Side-chain swaps in a minibinder for endoribonuclease YbeY

The target is endoribonuclease YbeY from the Parcubacteria group.

Target sequence: MSITIDSTVRKAPPSLPYEMLKDEVLGKRYSLYINFVGEKRGRNINQESRGKSYVPNVLSFPLTESSGEIYITPAVAKREAKDWDHTYPEHVQYLFIHGLLHLKGYDHGDKMEALESKLMKKCSIKRTNPQRG

Starting binder sequence: MDDQEREFARLMEELKRLIEESSGEEAELAREIHEEAGRLVAEGTVEEINAFVEVAMKKAEEMPATNEELKRTMHQLLRVVRRKYGGPKRYR

Predicted structure:
Amino acid sequence: MSITIDSTVRKAPPSLPYEMLKDEVLGKRYSLYINFVGEKRGRNINQESRGKSYVPNVLSFPLTESSGEIYITPAVAKREAKDWDHTYPEHVQYLFIHGLLHLKGYDHGDKMEALESKLMKKCSIKRTNPQRG
Amino acid sequence: MDDQEREFARLMEELKRLIEESSGEEAELAREIHEEAGRLVAEGTVEEINAFVEVAMKKAEEMPATNEELKRTMHQLLRVVRRKYGGPKRYR
Repeated sequence: MSITIDSTVRKAPPSLPYEMLKDEVLGKRYSLYINFVGEKRGRNINQESRGKSYVPNVLSFPLTESSGEIYITPAVAKREAKDWDHTYPEHVQYLFIHGLLHLKGYDHGDKMEALESKLMKKCSIKRTNPQRG
Repeated sequence: MDDQEREFARLMEELKRLIEESSGEEAELAREIHEEAGRLVAEGTVEEINAFVEVAMKKAEEMPATNEELKRTMHQLLRVVRRKYGGPKRYR
């Protein structure tokens, strides 16, 4: 099993190609835990693990050379999506890709931004009613 | 005590209980993990913690699962150990 999705928030996470994106960036043998958390837990993890007091949008934690965790705070993703000209599902996908690239070893910069843009285009989300698509 | 320290403590107690109810190769691995996690969280360096989690997670994944609760608890413990006490950490 290469991906596990956990949620401690009531609403289901967006339906996104999580495994395909993980396989593309990290490979099929990489085991990934994806966690969707509320703002309080997100802030607590950020503070307890990194000493930061803000509510994070996404956090990544390597476990082994071939496994890791990503934490996403959907409330933050919803709030900031418009600032990125994203729908909510698009912004969750962006944050997830961002987390994957950090686990791969990329740091902020032009190369990471180019990869983020490429992956977002490859896995573009339709903005029409899903029942029609 | 923060939430992750409480999570670590809870998982250590649960793992101990499961080990006492188990036998064989899985219980032996779980016992080694329990002992080393306790020692390294108290006294270990980040590098020692990372190396420990790397080896222990692979051993737990490679072992045939005959007690799913024991295996799940070992994984949960190793995750919190790496996340809280290891490094480096990545974020947006």

All structures and binding effects described here come from computation, not from experiment.

What does E7N, in the binder's first helix, do? Predicted binding is greatly reduced. E7 only grazes target R41, yet the mutant has no reliable placement on the target. Asparagine is shorter and neutral, so it may give up an attraction to the positive arginine, though so faint a contact hardly explains so large a loss.

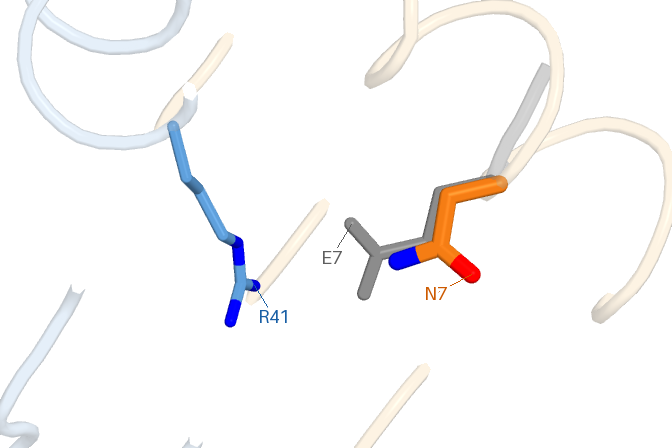
The E7N swap near target R41, with the old side chain in gray, the new one in orange and the target residue in blue. Here and below, any dashes link polar atoms that lie close in one sampled model; the text follows the consensus of the predictions, so the two can differ.

How does R83I, in the binder's fourth helix, compare with the starting design? It comes out far behind in the prediction. R83 lies against target F61 and Y71, hydrogen-bonds to Y71 and forms a salt bridge with target E69. Isoleucine is hydrophobic but lacks both the reach and the charged tip, which is probably why no convincing complex emerges.

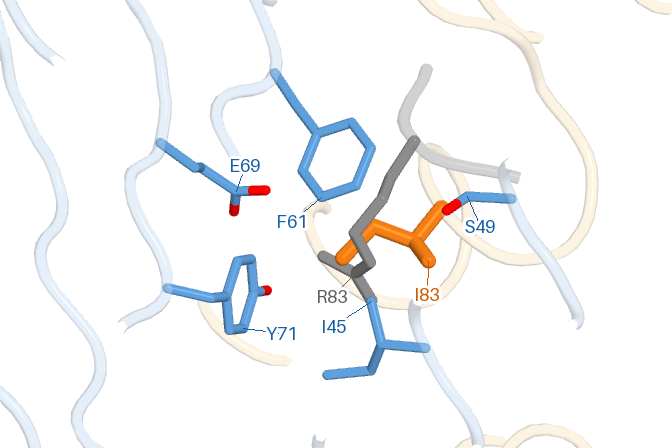
The R83I swap with target I45, S49, F61, E69 and Y71.

What happens with M57E, in the binder's third helix? Predicted affinity is much lower. M57 rests against target T64, while the mutant's bound position is uncertain. A likely reason is that glutamate puts a charge, which needs water or a partner, where a flexible nonpolar chain fits.

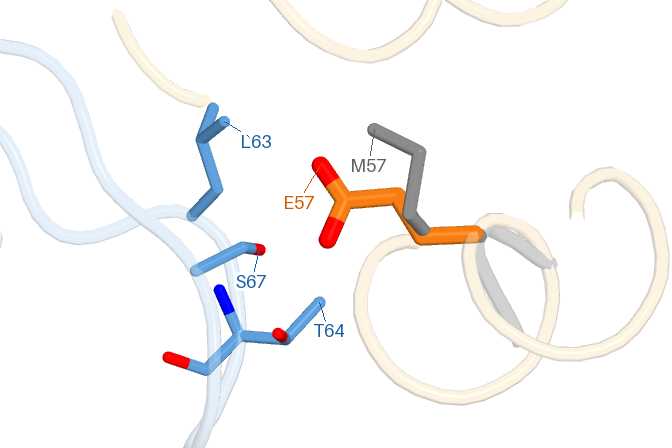
The M57E swap with target L63, T64 and S67.

What is the effect of R92Q, at the end of the binder's C-terminal loop? Predicted binding is improved, and this mutant becomes the best design so far. R92 lies along target N57, V58, W84, Y94 and H98, with a hydrogen bond to Y94. Q92 instead leans on target Y54 and hydrogen-bonds to target R50, Y54 and N57, while its backbone bonds to target H102 and H108. A neutral amide, able to both donate and accept hydrogen bonds, seems well suited to this polar patch. The loop also shifts: binder Y91 takes over from binder R90 in pairing with the backbone of target S60, and binder K89 leaves target F61.

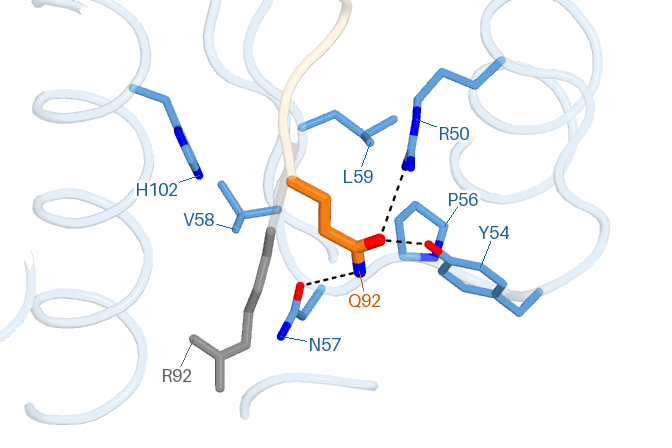
The R92Q swap with target R50, Y54, N57, V58 and H102.

With R92Q carried forward, how does R79E in the binder's fourth helix fare? It falls far behind in the prediction. R79 forms salt bridges with target D6 and E69, hydrogen-bonds to target N35 and lies against target Y33 and L63. The mutant cannot be placed with confidence, plausibly because reversing the charge turns attraction to these acidic residues into repulsion.

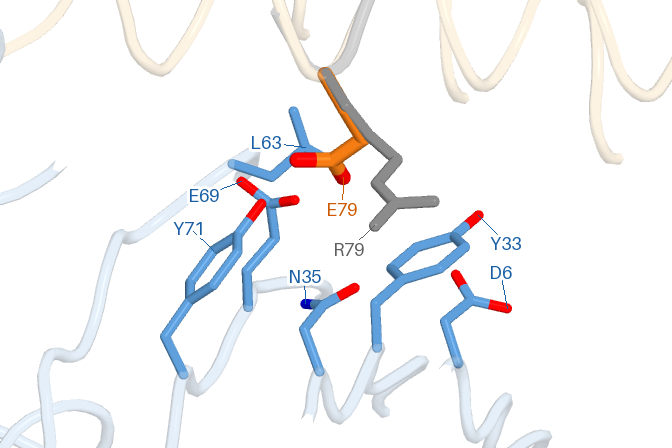
The R79E swap with target D6, Y33, N35, L63 and E69.

What does Q92Y do at the binder's C-terminus? Predicted affinity is lower, so Q92 stays. Glutamine's hydrogen bonds to target R50, Y54 and N57 use a compact amide, and a bulky, rigid ring probably cannot reproduce them. The mutant gives no dependable model of the complex, so the tyrosine's own contacts are unknown.

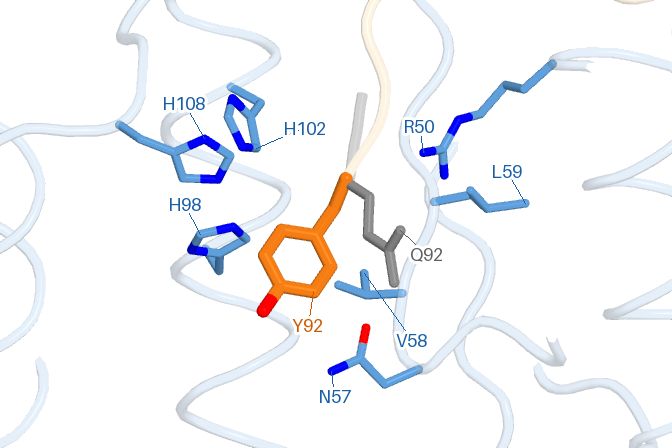
The Q92Y swap with target R50, N57, H98, H102 and H108.

How does R90A, in the same binder loop, turn out? It comes out ahead in the prediction and joins R92Q in the best design so far. Before the swap, R90 touches target S49, R50 and F61 and hydrogen-bonds to the backbone of S49. A90 keeps only the packing against R50 and F61, and binder Y91 loses its packing against target S60. Lost contacts do not explain a gain, but a methyl group may fit more easily here, and it removes a positive charge beside target R50.

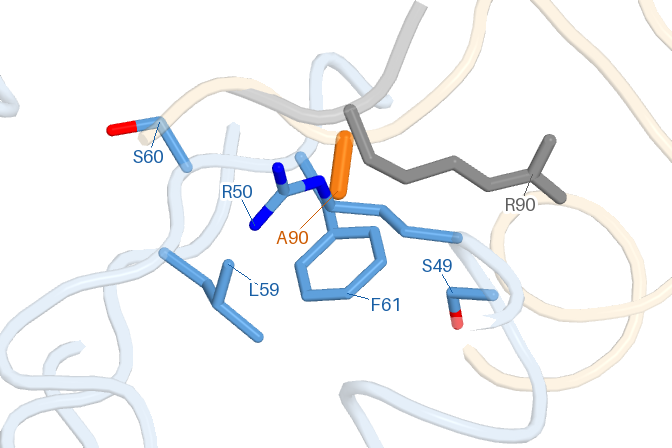
The R90A swap with target S49, R50, L59, S60 and F61.

What follows from P88I, a little earlier in the binder's loop? Predicted affinity is higher, and the swap is carried forward. P88 has no lasting contact with the target, whereas I88 settles against target F61 and P62. Covering these nonpolar rings with a branched hydrocarbon apparently outweighs the losses elsewhere: binder Q4's hydrogen bond to target S49 and binder E54's packing against target E65.

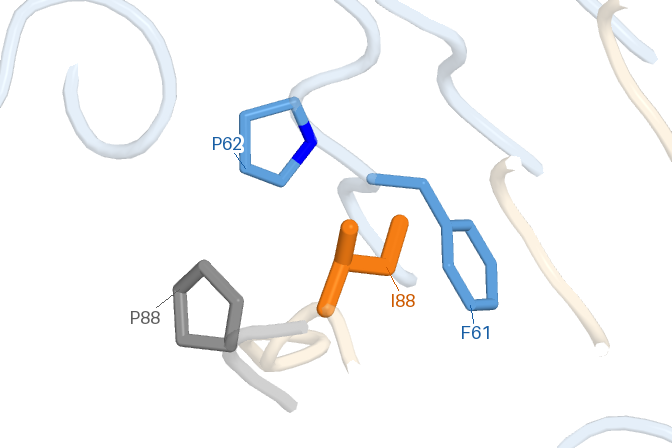
The P88I swap with target F61 and P62.

What about Q4L, near the start of the binder's first helix? Predicted binding is sharply reduced. Q4 hydrogen-bonds to target E48 through both its side chain and its backbone. Leucine's side chain offers a carboxylate no hydrogen bond, which may be part of why the mutant finds no well-defined position on the target.

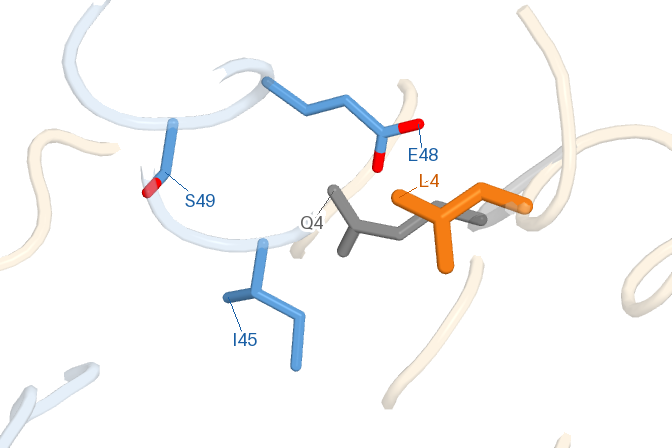
The Q4L swap with target I45, E48 and S49.

How does I88W, in the binder's C-terminal loop, compare with the best design so far? Its predicted affinity is far lower. I88 touches both F61 and P62 of the target, but W88 touches only P62, and new packing of binder Q4 against target E48 does not compensate. Since isoleucine also beats proline, the position seems to reward a shape that reaches F61 more than sheer hydrophobic bulk.

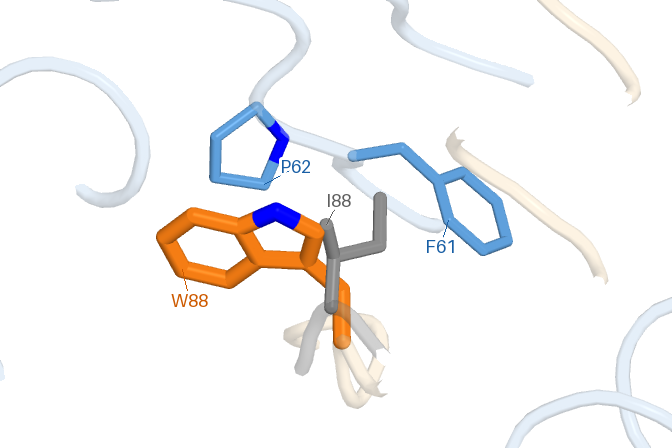
The I88W swap with target F61 and P62.

What does Q4H do in the binder's first helix? The prediction puts it far behind. H4 still hydrogen-bonds to target E48 and also presses against it, and binder R83 gains a salt bridge to E48. However, the backbone hydrogen bonds from binder positions 3 and 4 to E48 disappear, as does binder D2's contact with it. Together with Q4L, this suggests that polarity alone is insufficient, and that glutamine lets side chain and backbone engage E48 together.

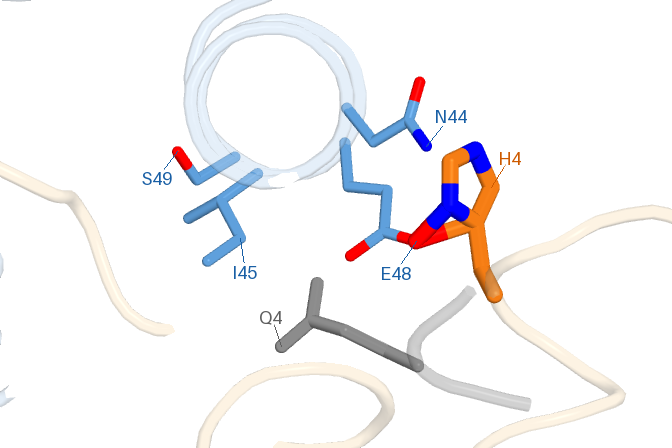
The Q4H swap with target N44, I45, E48 and S49.

What is the effect of R82A, in the binder's fourth helix? Predicted binding is greatly improved, and the best design so far now carries R82A/P88I/R90A/R92Q. R82 lies against target L63 and hydrogen-bonds to its backbone; A82 keeps just the packing. Nearby, binder R83 gains packing against target E69 and binder I88 reaches target L63, although binder R79 loses its hydrogen bond to target N35. Trimming a long, charged side chain beside a hydrophobic patch may let its neighbors fit more closely.

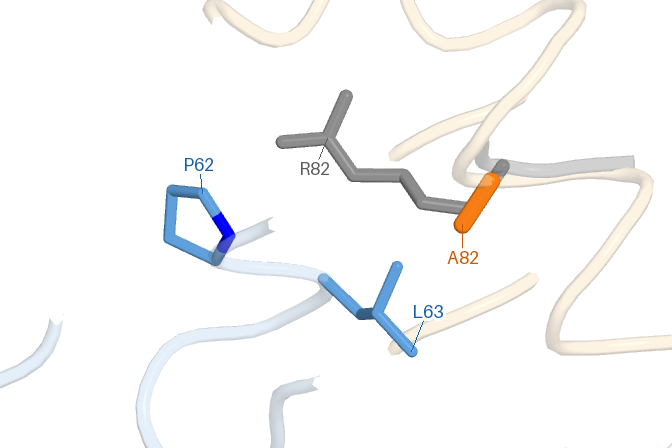
The R82A swap with target P62 and L63.

How does D2P, just before the binder's first helix, fare? Predicted affinity is much lower. D2 touches target E48 despite their shared negative charge, while P2 makes no persistent contact. The repulsion goes, but so do the backbone hydrogen bonds from binder D3 and Q4 to target E48, along with D3's packing against target N44. Proline's constrained backbone may reshape the start of the helix, costing more than the charge relief is worth.

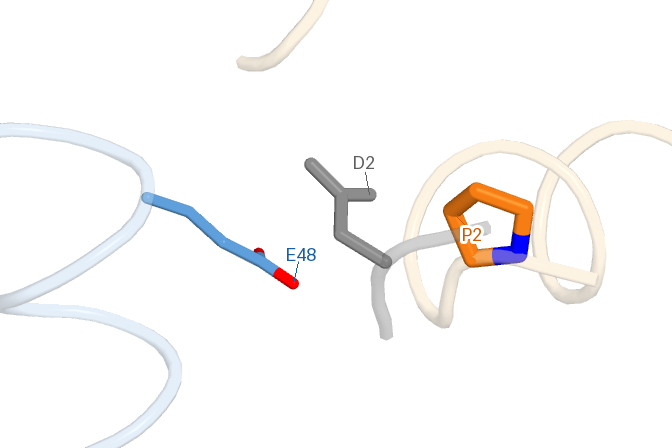
The D2P swap with target E48.

What happens with R72V, in the binder's fourth helix? Predicted binding is essentially unchanged, and R72 is kept. Neither arginine nor valine stays in touch with the target, which fits a position outside the working interface. Binder R83 loses its packing against target E69, with no clear consequence.

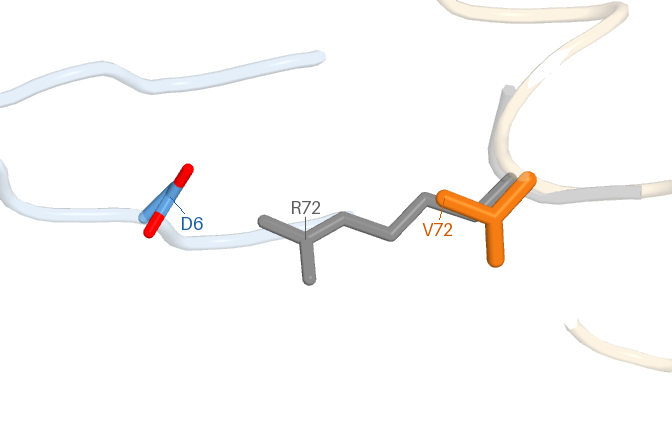
The R72V swap with target D6.

What does A90L, in the binder's C-terminal loop, do? Predicted binding is strongly reduced. L90 keeps alanine's contacts with target R50 and F61 and adds target S49. Hydrogen bonds also return between binder Q4 and target S49, and between binder R79 and target N35. These gains do not explain the result, but alanine beats both arginine and leucine, suggesting that larger side chains fit here only at a cost.

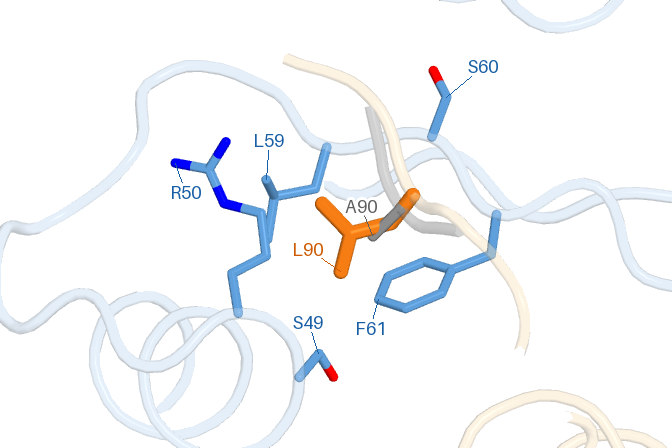
The A90L swap with target S49, R50, L59, S60 and F61.

How does R83W, in the binder's fourth helix, turn out? It comes out far behind in the prediction, with no trustworthy bound arrangement. Tryptophan could in principle lie against target F61 and Y71 as R83 does, but it cannot replace the salt bridge to target E69. With isoleucine also far behind, this site appears to need arginine's combination of packing, hydrogen bonding and charge, even with positive target R41 nearby.

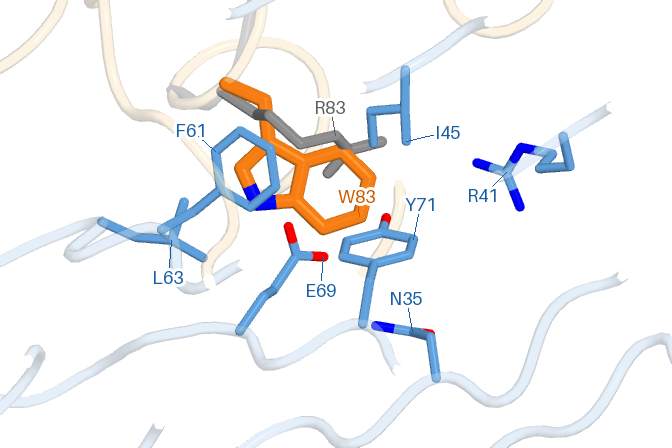
The R83W swap with target R41, F61, L63, E69 and Y71.

The best design overall is R82A/P88I/R90A/R92Q. Its predicted binding is greatly improved over the starting design, and its interface is modelled with confidence.

Final binder sequence: MDDQEREFARLMEELKRLIEESSGEEAELAREIHEEAGRLVAEGTVEEINAFVEVAMKKAEEMPATNEELKRTMHQLLRVVARKYGGIKAYQ

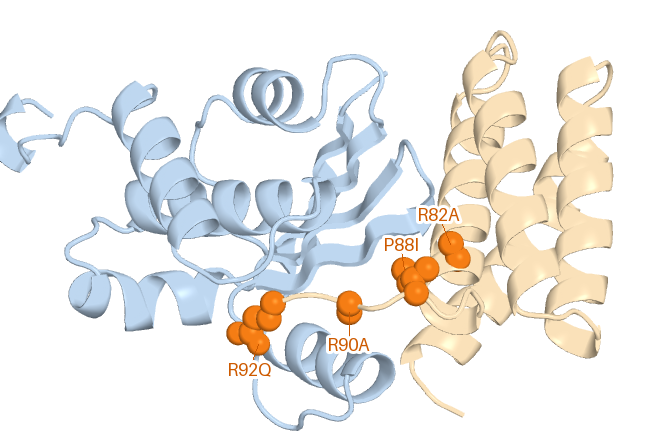
The whole final complex, with the target in pale blue, the binder in pale orange and the side chains that differ from the start as orange spheres.

Against this target, the predictions favor arginines at binder positions 79 and 83. Both form salt bridges with target E69, while R79 lies against target Y33 and L63, and R83 against target F61 and Y71. Around the nonpolar surface of target F61, P62 and L63, they favor carefully sized binder side chains: alanine at 82 and 90, and isoleucine at 88. Binder Y91, never swapped here, pairs its backbone with that of target S60.

At the binder's ends, the predictions favor glutamine: Q4 for target E48, and Q92 for target R50, Y54 and N57. They also favor keeping binder D2, E7 and M57, each compared with just one alternative. In the final model E7 forms a salt bridge with target R41, while M57 shows no steady contact with the target.

The changes the predictions disfavor in the binder are a negative charge at 57 or 79, a hydrophobic replacement at 83, proline at 2, leucine or histidine at 4, asparagine at 7, large aromatic rings at 88 or 92, arginine at 82, 90 or 92, and leucine at 90.